Q: What is the most distinctive residue of this site on the plant signal recognition particle 19 kDa protein?

A: An aspartate on a helix, with histidines nearby and a short strand alongside. Structures and changes in binding here are all predictions, with nothing measured.

Q: The target is: MDGGGGGGDLRSSIKKWNVIYPVYINSKKTVAEGRRIASGKACPDPTCVEIADCCHHLKIPHAIELDKAYPRDFFQVGRVRVQLKKEDGSPVNPSIKTKKQLLIQIAELVPKHHGRTKKQEPASSSAAGTSKPGGKGGKKKK
The starting nanobody, numbered sequentially along its chain, is: QVQLQESGGGLVQAGGSLRLSCAASGSISDINIAGWYRQAPGKQREFVAISDDFTTDYAGSVKGRFTISRDNAKNTVYLQMNSLEPEDTAVYYCNVWKDLRQYWGQGTQVTVSA

Co-folded model of the target and the binder:
């Protein structure tokens, strides 16, 4: 009815969802500091925006909640709420039945974000390819 | 492959309003996360606003004055900027995230005169 962004009661409905903090999967943090998966399965310095995008890739409903995002490294704060189960109790993603399974899969995906790999592995025409892919025999110009 | 183009920037007096648009070309029908960032001369790019399907959030310096929205049918993200201040002067960049990749626009200049 409102047509605006986000719908009226969506925040209250997501309050019962599981919460993921970036520290849960951060390989640079210890278990005492909050990591919840083995360091070898974790990833360095994940952000909640990256985590949310991974959830989208996995078809997991999610909502970003930023705590104190204003002044600091906003990518290091915040949390993501995620829906693991449908209303009937079955998994939203059949391959992800537990929070820990989701954490491990997110941690595997974060490093695969284009900006974390060599983002210049451009799919096709990056700097060189497009300019003159065979423009012409006179290789001369430079 | 997604390309973003911002528009709607310009010169405005303090207290005025502008509406920025970020039109996407290519297939962006499944945008998860959209956001706006800005960069003033000599400063680092800073967060302004972000939206996903369920929530929006804003930098403290713009909260209450700026509103992010989007129209998925038009593949467009908006930033309504009200009560503009000279400190809002910057190049504004649209950012979207889709399927493990983020995309940036080229930026649109906003200049707020005293």
């Amino acid at each position: 009815m409102d047509g605006g962004g986000g719908g009226g009661d969506l925040r209250s409905s997501i309050k019962k969802w599981n919460v993921i903090y970036p520290v849960y999967i951060n390989s640079k943090k210890t278990v005492a500091e909050g990591r919840r998966i083995a360091s070898g399965k974790a990833c360095p310095d994940p952000t909640c925006v990256e985590i949310a995008d991974c959830c989208h890739h996995l078809k997991i409903p999610h909502a970003i909640e930023l705590d104190k995002a204003y002044p600091r490294d906003f990518f290091q704060v915040g949390r993501v709420r995620v829906q693991l189960k449908k209303e009937d109790g079955s998994p939203v993603n059949p391959s992800i039945k537990t929070k820990k399974q989701l954490l491990i899969q997110i941690a595997e995906l974060v490093p695969k974000h284009h900006g974390r790999t060599k983002k210049q592995e451009p799919a096709s025409s990056s700097a060189a390819g497009t300019s003159k892919p065979g423009g012409k025999g006179g290789k001369k110009k430079k | 492959q997604v390309q973003l183009q911002e528009s709607g920037g310009g010169l405005v007096q303090a207290g005025g309003s502008l509406r920025l648009s970020c039109a996407a070309s290519g297939s962006i029908s499944d945008i998860n996360i959209a956001g706006w960032y800005r960069q003033a001369p000599g400063k680092q790019r800073e967060f302004v606003a972000i939206s996903d399907d369920f929530t929006t959030d804003y930098a403290g310096s713009v909260k209450g004055r700026f509103t992010i929205s989007r129209d998925n049918a038009k593949n467009t993200v908006y930033l309504q900027m009200n009560s503009l201040e000279p400190e809002d002067t910057a190049v504004y960049y649209c950012n979207v995230w889709k399927d493990l990749r983020q995309y940036w626009g080229q930026g649109t200049q906003v200049t707020v005169s005293a």
Each variant swaps binder residues in the incumbent, the best design so far. Binder Asp52 in CDR2 hydrogen-bonds to the backbone of target Ile64. Tell me whether p.Asp52Gln affects binding.

A: It doesn't appear to in the predictions, so the starting design stays. Gln keeps that bond and packs against Ile64, perhaps offsetting contacts lost by binder Phe54 and Thr55.

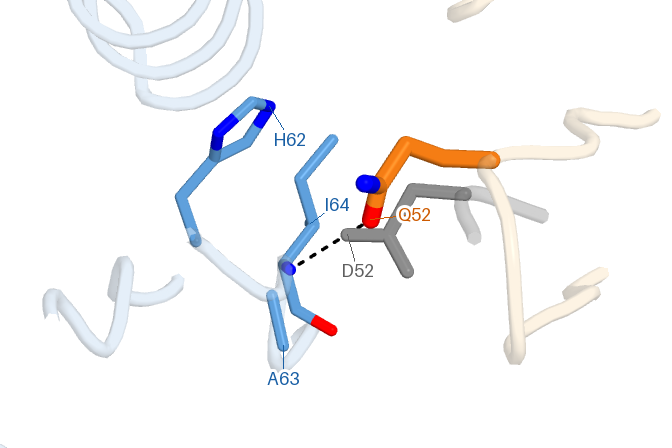
The p.Asp52Gln swap beside target His62, Ala63 and Ile64, with the old side chain gray, the new one orange and target residues blue. Here and below, any dashes link polar atoms that lie close in one sampled model; only those that persist from model to model count as bonds in the text.

Q: Binder Asp57, also in CDR2, rests on target Leu66. Would p.Asp52Asn + p.Asp57Asn make binding worse or better?

A: Better, as predicted, and both carry forward. Asn52 bonds to the target backbone at His62, and Asn57 at Ile64 and Leu66. Amides donate as well as accept hydrogen bonds, which probably suits an exposed strand edge, though neither swap is isolated.

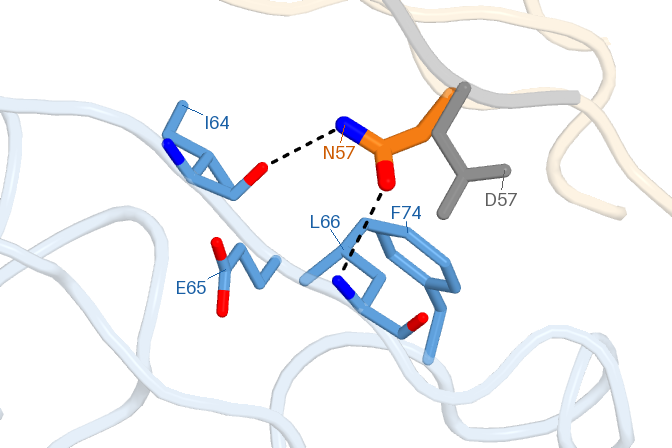
The p.Asp57Asn swap beside target Ile64, Glu65 and Leu66.

Q: Binder Asn32 in CDR1 bonds to target Ala52 and His62 and touches His56. Binder Leu100 in CDR3 meets target Asp53, Cys54, His57, His113 and His114. What happens to affinity with p.Asn32Arg + p.Leu100Ile?

A: Predicted affinity falls, so the incumbent stays. The binder shifts, and Ile100 keeps its partners while Arg32 retains only His56. The lost hydrogen bonds are a plausible cause.

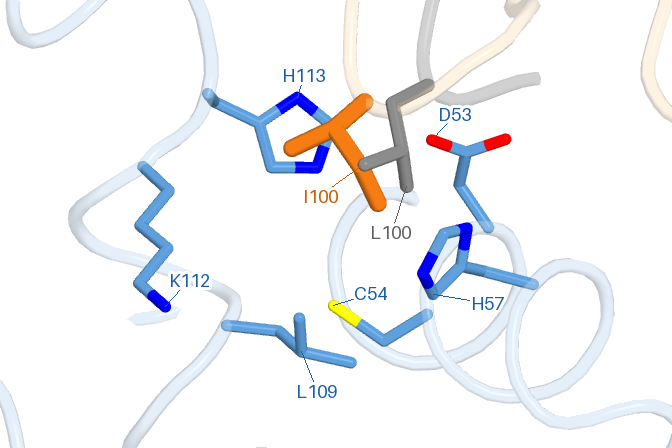
The p.Leu100Ile swap among target Asp53, Cys54, His57 and His113.

Q: Besides Asn52's strand bond, the binder has Phe54 against target Leu10, Ile14, Trp17 and Pro61 to Ala63, and Trp97 against target Val49, Glu50, Asp53 and His113. Is p.Asn52Leu + p.Phe54Tyr + p.Trp97Leu an upgrade?

A: No, a large predicted downgrade, and it is dropped. No reliable binding arrangement emerges, so contacts cannot assign the blame.

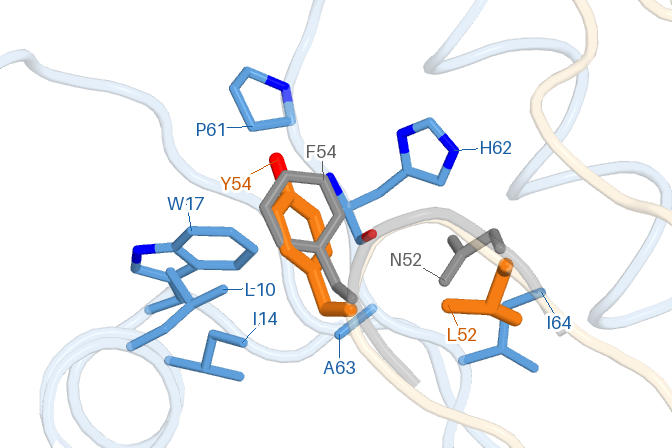
The p.Phe54Tyr and p.Asn52Leu swaps, overlaid on the earlier pose, near target Trp17, His62 and Ile64.

Q: Binder Tyr58 in CDR2 has no lasting contact with the target. Would you expect p.Tyr58Asp to loosen the hold?

A: No, the modelled hold is about the same, and Tyr stays. Asp makes no lasting contact either.

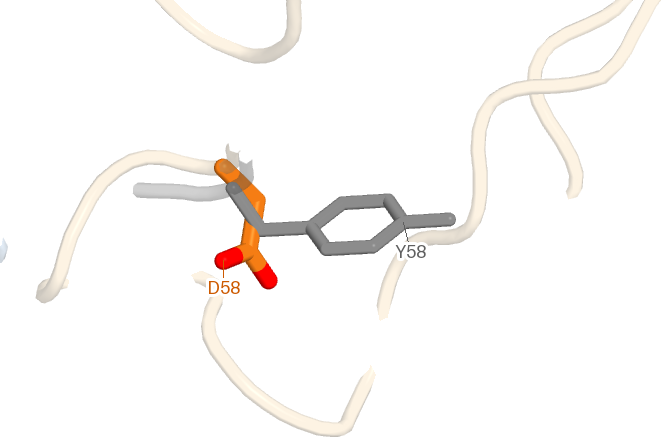
The p.Tyr58Asp swap, with no target residue close enough to draw.

Q: Binder Trp97 in CDR3 lies against the target's acidic Glu50 and Asp53. Tell me whether p.Trp97Arg affects binding.

A: It seems to: predicted binding improves, giving a new incumbent. The binder repositions, and Arg still packs on target Val49 while forming a salt bridge with Asp53. Pairing that charge apparently beats covering it with a ring.

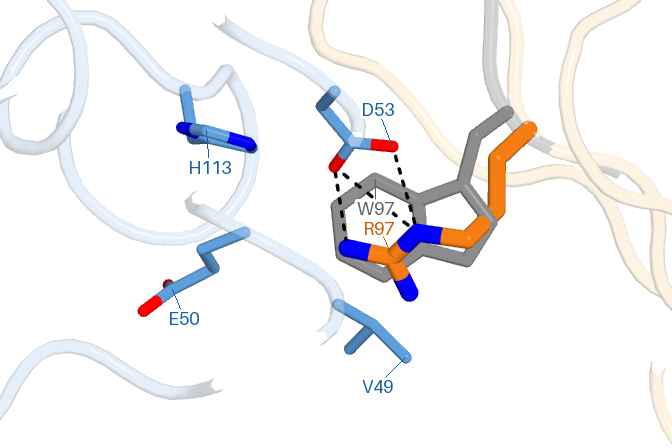
The p.Trp97Arg swap beside target Val49, Glu50, Asp53 and His113.

Q: Binder Asn32 still bonds to target Ala52 and His62. Would p.Asn32Tyr be worse or better?

A: Worse, by prediction, so Asn stays. Like Arg earlier, Tyr touches only target His56, suggesting that a bulky side chain cannot make the close hydrogen bonds available here.

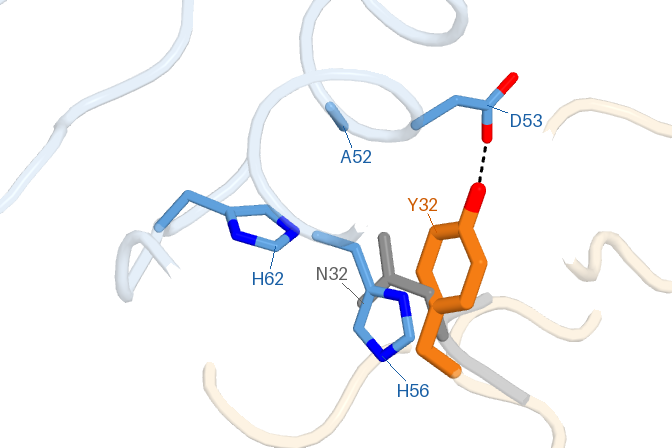
The p.Asn32Tyr swap near target Ala52, His56 and His62.

Q: Binder Arg97 contacts target Val49 and Asp53. What happens to affinity with p.Arg97Gly?

A: Computed affinity falls, and Arg is retained. Gly only grazes Asp53 and the binder shifts, probably because both the salt bridge and the packing are gone.

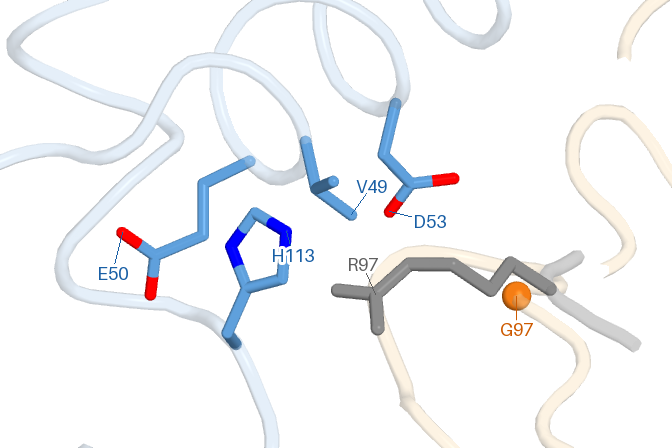
The p.Arg97Gly swap near target Val49 and Asp53.

Q: Binder Phe54 in CDR2 covers the target's hydrophobic Leu10, Ile14 and Trp17. Is p.Phe54Tyr alone an upgrade?

A: No, more of a predicted sidegrade, so Phe stays. Despite a shift, Tyr keeps the same partners, and its hydroxyl seems to add nothing.

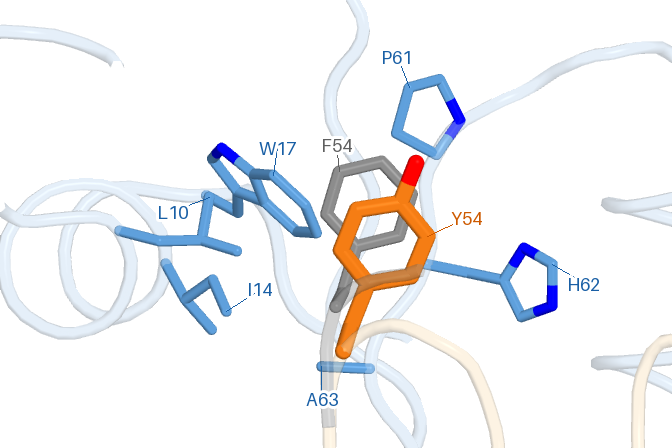
The p.Phe54Tyr swap against target Leu10, Ile14 and Trp17.

Q: Next to Phe54, binder Thr55 touches target Ala63 and bonds to the Ile64 backbone, while binder Ile31 in CDR1 brushes target His56. Would you expect p.Ile31Asp + p.Phe54Tyr + p.Thr55Tyr to loosen the hold?

A: Yes, the modelled hold loosens greatly, and all are dropped. Asp31 gains a backbone bond to His56, but Tyr55 loses the strand bond, Tyr54 leaves target Leu10 and Ile14, and binder Asn32 loses its contacts. Adjacent rings may push the binder out of place.

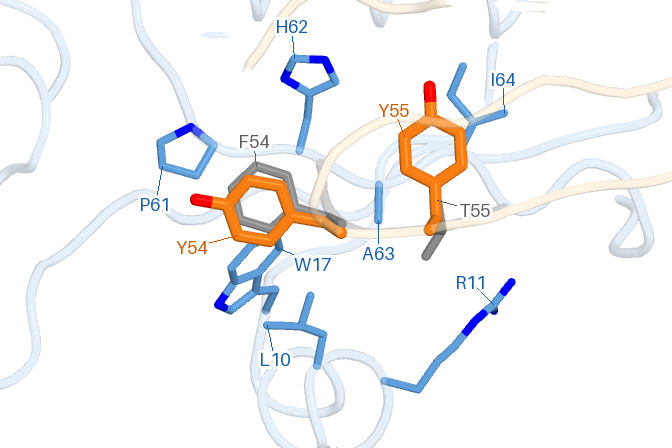
The p.Phe54Tyr and p.Thr55Tyr swaps near target Trp17 and Pro61 to Ile64.

Q: Binder Leu100 now packs on target Asp53, Cys54, Lys112 and His113, and pairs backbones with His114. Tell me whether p.Leu100Ile alone affects binding.

A: It doesn't appear to in the model, so Leu stays. Ile loses Asp53 and Cys54 but keeps the rest, and binder Asp99 gains bonds to target His56, perhaps compensating.

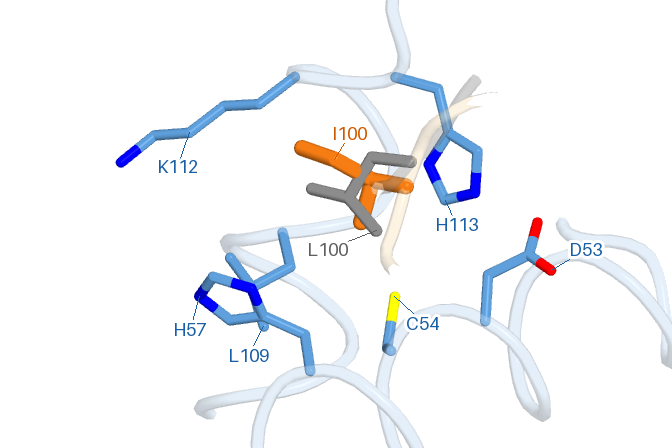
The p.Leu100Ile swap near target Cys54, Lys112 and His113.

Q: Beside Leu100, binder Arg101 leans on target His114, and binder Asn52 bonds to target His62. Would p.Asn52Thr + p.Leu100Phe + p.Arg101Lys be worse or better?

A: Neither, by prediction, so the incumbent stands. Thr52 trades its bonds for packing on target Ile64, Phe100 reaches target His57 and Leu109, and Lys101 keeps His114. Gains and losses may cancel.

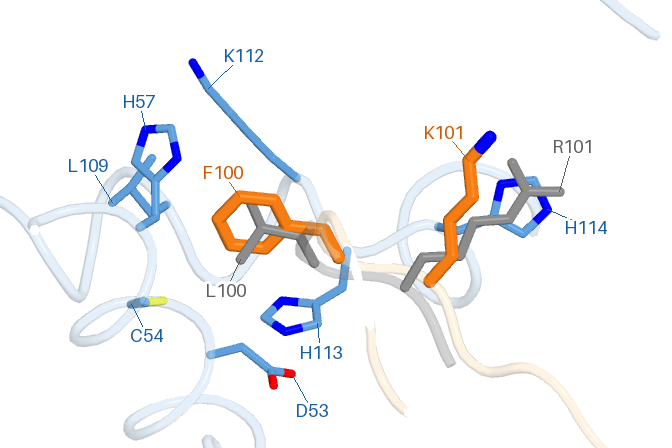
The p.Leu100Phe and p.Arg101Lys swaps near target His57, Leu109 and His114.

Q: Binder Asn32 bonds to target Ala52 and His62, Phe54 covers the hydrophobic patch, and Leu100 sits by target Cys54. What happens to affinity with p.Asn32Ser + p.Phe54Val + p.Leu100Tyr?

A: Predicted affinity rises, and all carry forward. Ser32 hydrogen-bonds to target Asp53, Val54 still touches target Ile14 and Trp17, and Tyr100 adds target His57 while losing Lys112. Smaller side chains at 32 and 54 may let the binder settle better, but the credit cannot be divided.

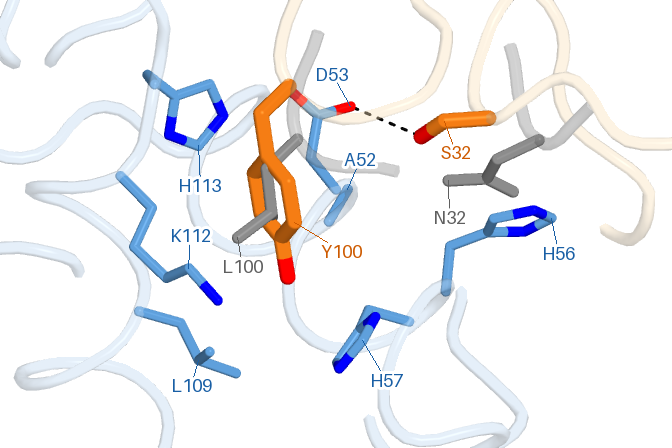
The p.Leu100Tyr and p.Asn32Ser swaps near target Asp53, His56 and His57.

Q: Binder Asp30 in CDR1 bonds to target His56 through both backbone and side chain. Is p.Asp30Ser an upgrade?

A: No, a predicted sidegrade, so Asp stays. Ser keeps just the backbone bond, suggesting that the other matters little.

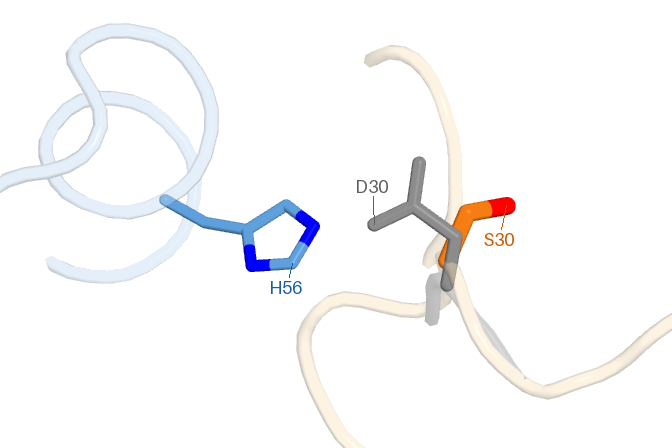
The p.Asp30Ser swap beside target His56.

Q: Binder Ile33 in CDR1 packs on target Val49 and Ile64, and Arg97 pairs with target Asp53. Would you expect p.Ile33Val + p.Arg97Lys to loosen the hold?

A: Yes, the computed hold loosens sharply, and both are discarded. Each new residue touches only Val49, and binder Tyr100 slips off target Asp53 and Cys54. Lys keeps the charge without the salt bridge, a likely cost, though the shorter Val may also contribute.

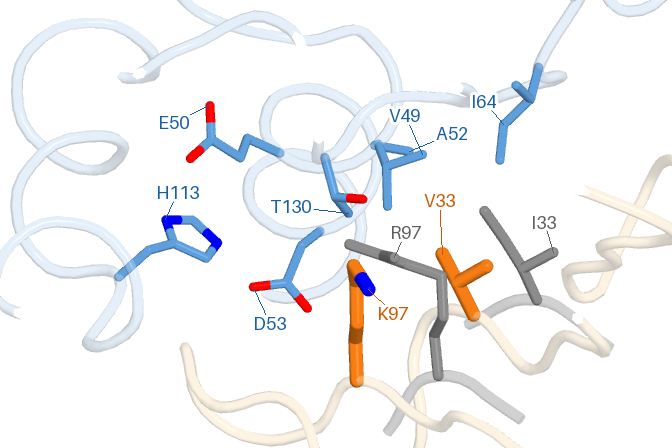
The p.Arg97Lys and p.Ile33Val swaps near target Val49, Asp53 and Ile64.

Q: Binder Ser32 bonds to target Asp53, and Arg101 to target His114. Tell me whether p.Ser32Gln + p.Arg101Gly affects binding.

A: It seems to: predicted binding weakens greatly, so the incumbent stays. Gln32 merely packs on target Ala52 and His56, and Gly101 hardly reaches His114. Either lost bond could matter.

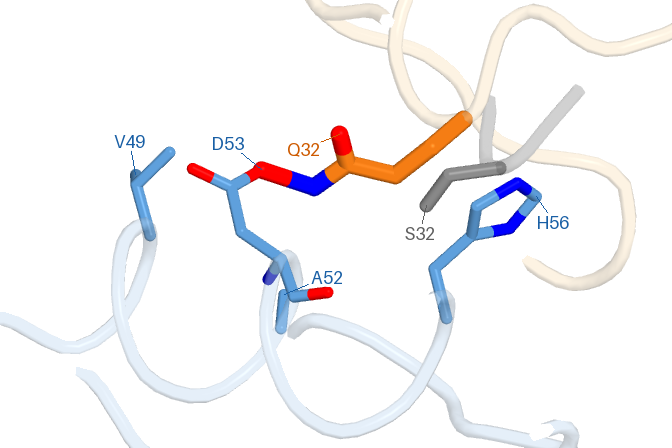
The p.Ser32Gln swap near target Ala52, Asp53 and His56.

Q: Binder Tyr100 packs on target Asp53, Cys54, His57 and His113. Would p.Tyr100Leu be worse or better?

A: Neither, in the predictions, and Tyr stays. Leu trades Cys54 and His57 for target Lys112 and keeps the backbone bond to target His114. The earlier joint gain therefore probably comes from binder Ser32, Val54 or both.

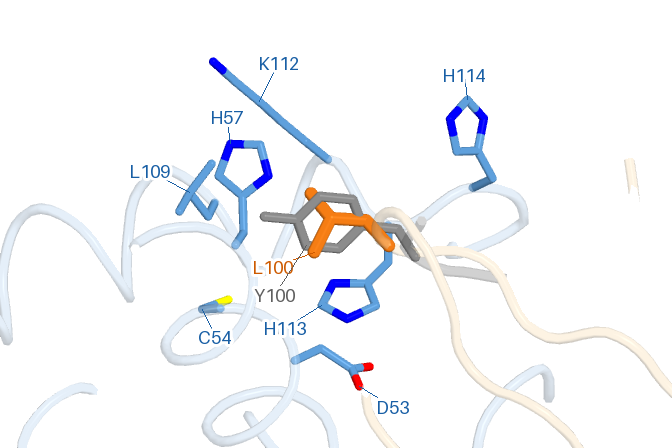
The p.Tyr100Leu swap among target Asp53, His57, Lys112 and His113.

Q: Which design is best overall?

A: The one carrying p.Asn32Ser + p.Asp52Asn + p.Phe54Val + p.Asp57Asn + p.Trp97Arg + p.Leu100Tyr, predicted to bind far better than the start, with a confidently modelled interface.
Its sequence is: QVQLQESGGGLVQAGGSLRLSCAASGSISDISIAGWYRQAPGKQREFVAISNDVTTNYAGSVKGRFTISRDNAKNTVYLQMNSLEPEDTAVYYCNVRKDYRQYWGQGTQVTVSA

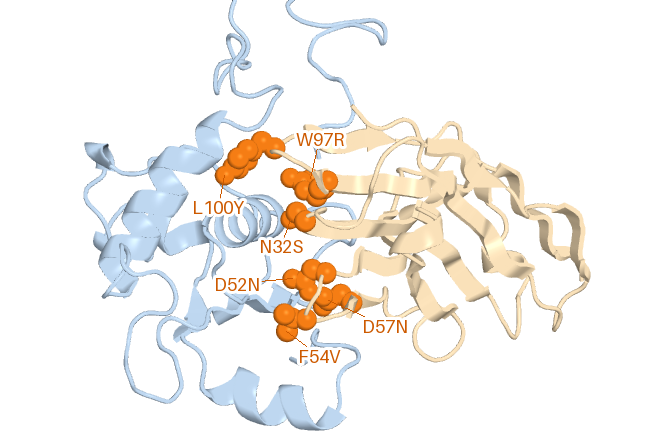
The final complex, target pale blue and binder pale orange, with side chains that differ from the start as orange spheres.

Q: What does this target want from a binder?

A: The predictions favor engaging target Asp53 with Arg at binder position 97 and a small polar residue, such as Ser, at 32. Along the target strand from His62 to Leu66, they favor hydrogen bonding from binder Asn52, Thr55 and Asn57. Binder Ile33 supplies packing on target Val49 and Ile64, and Arg101 reaches target His114, though neither is tested alone.

Binder position 54 accepts Val or an aromatic ring against target Ile14 and Trp17. Position 100 takes various sizeable hydrophobic side chains while its backbone pairs with His114, and 30 and 58 tolerate the swaps tried.

The predictions argue against long or bulky residues at 32 and against losing the salt bridge at 97. With less certainty, because those swaps come in combinations, they also disfavor a ring at 55 and Gly at 101.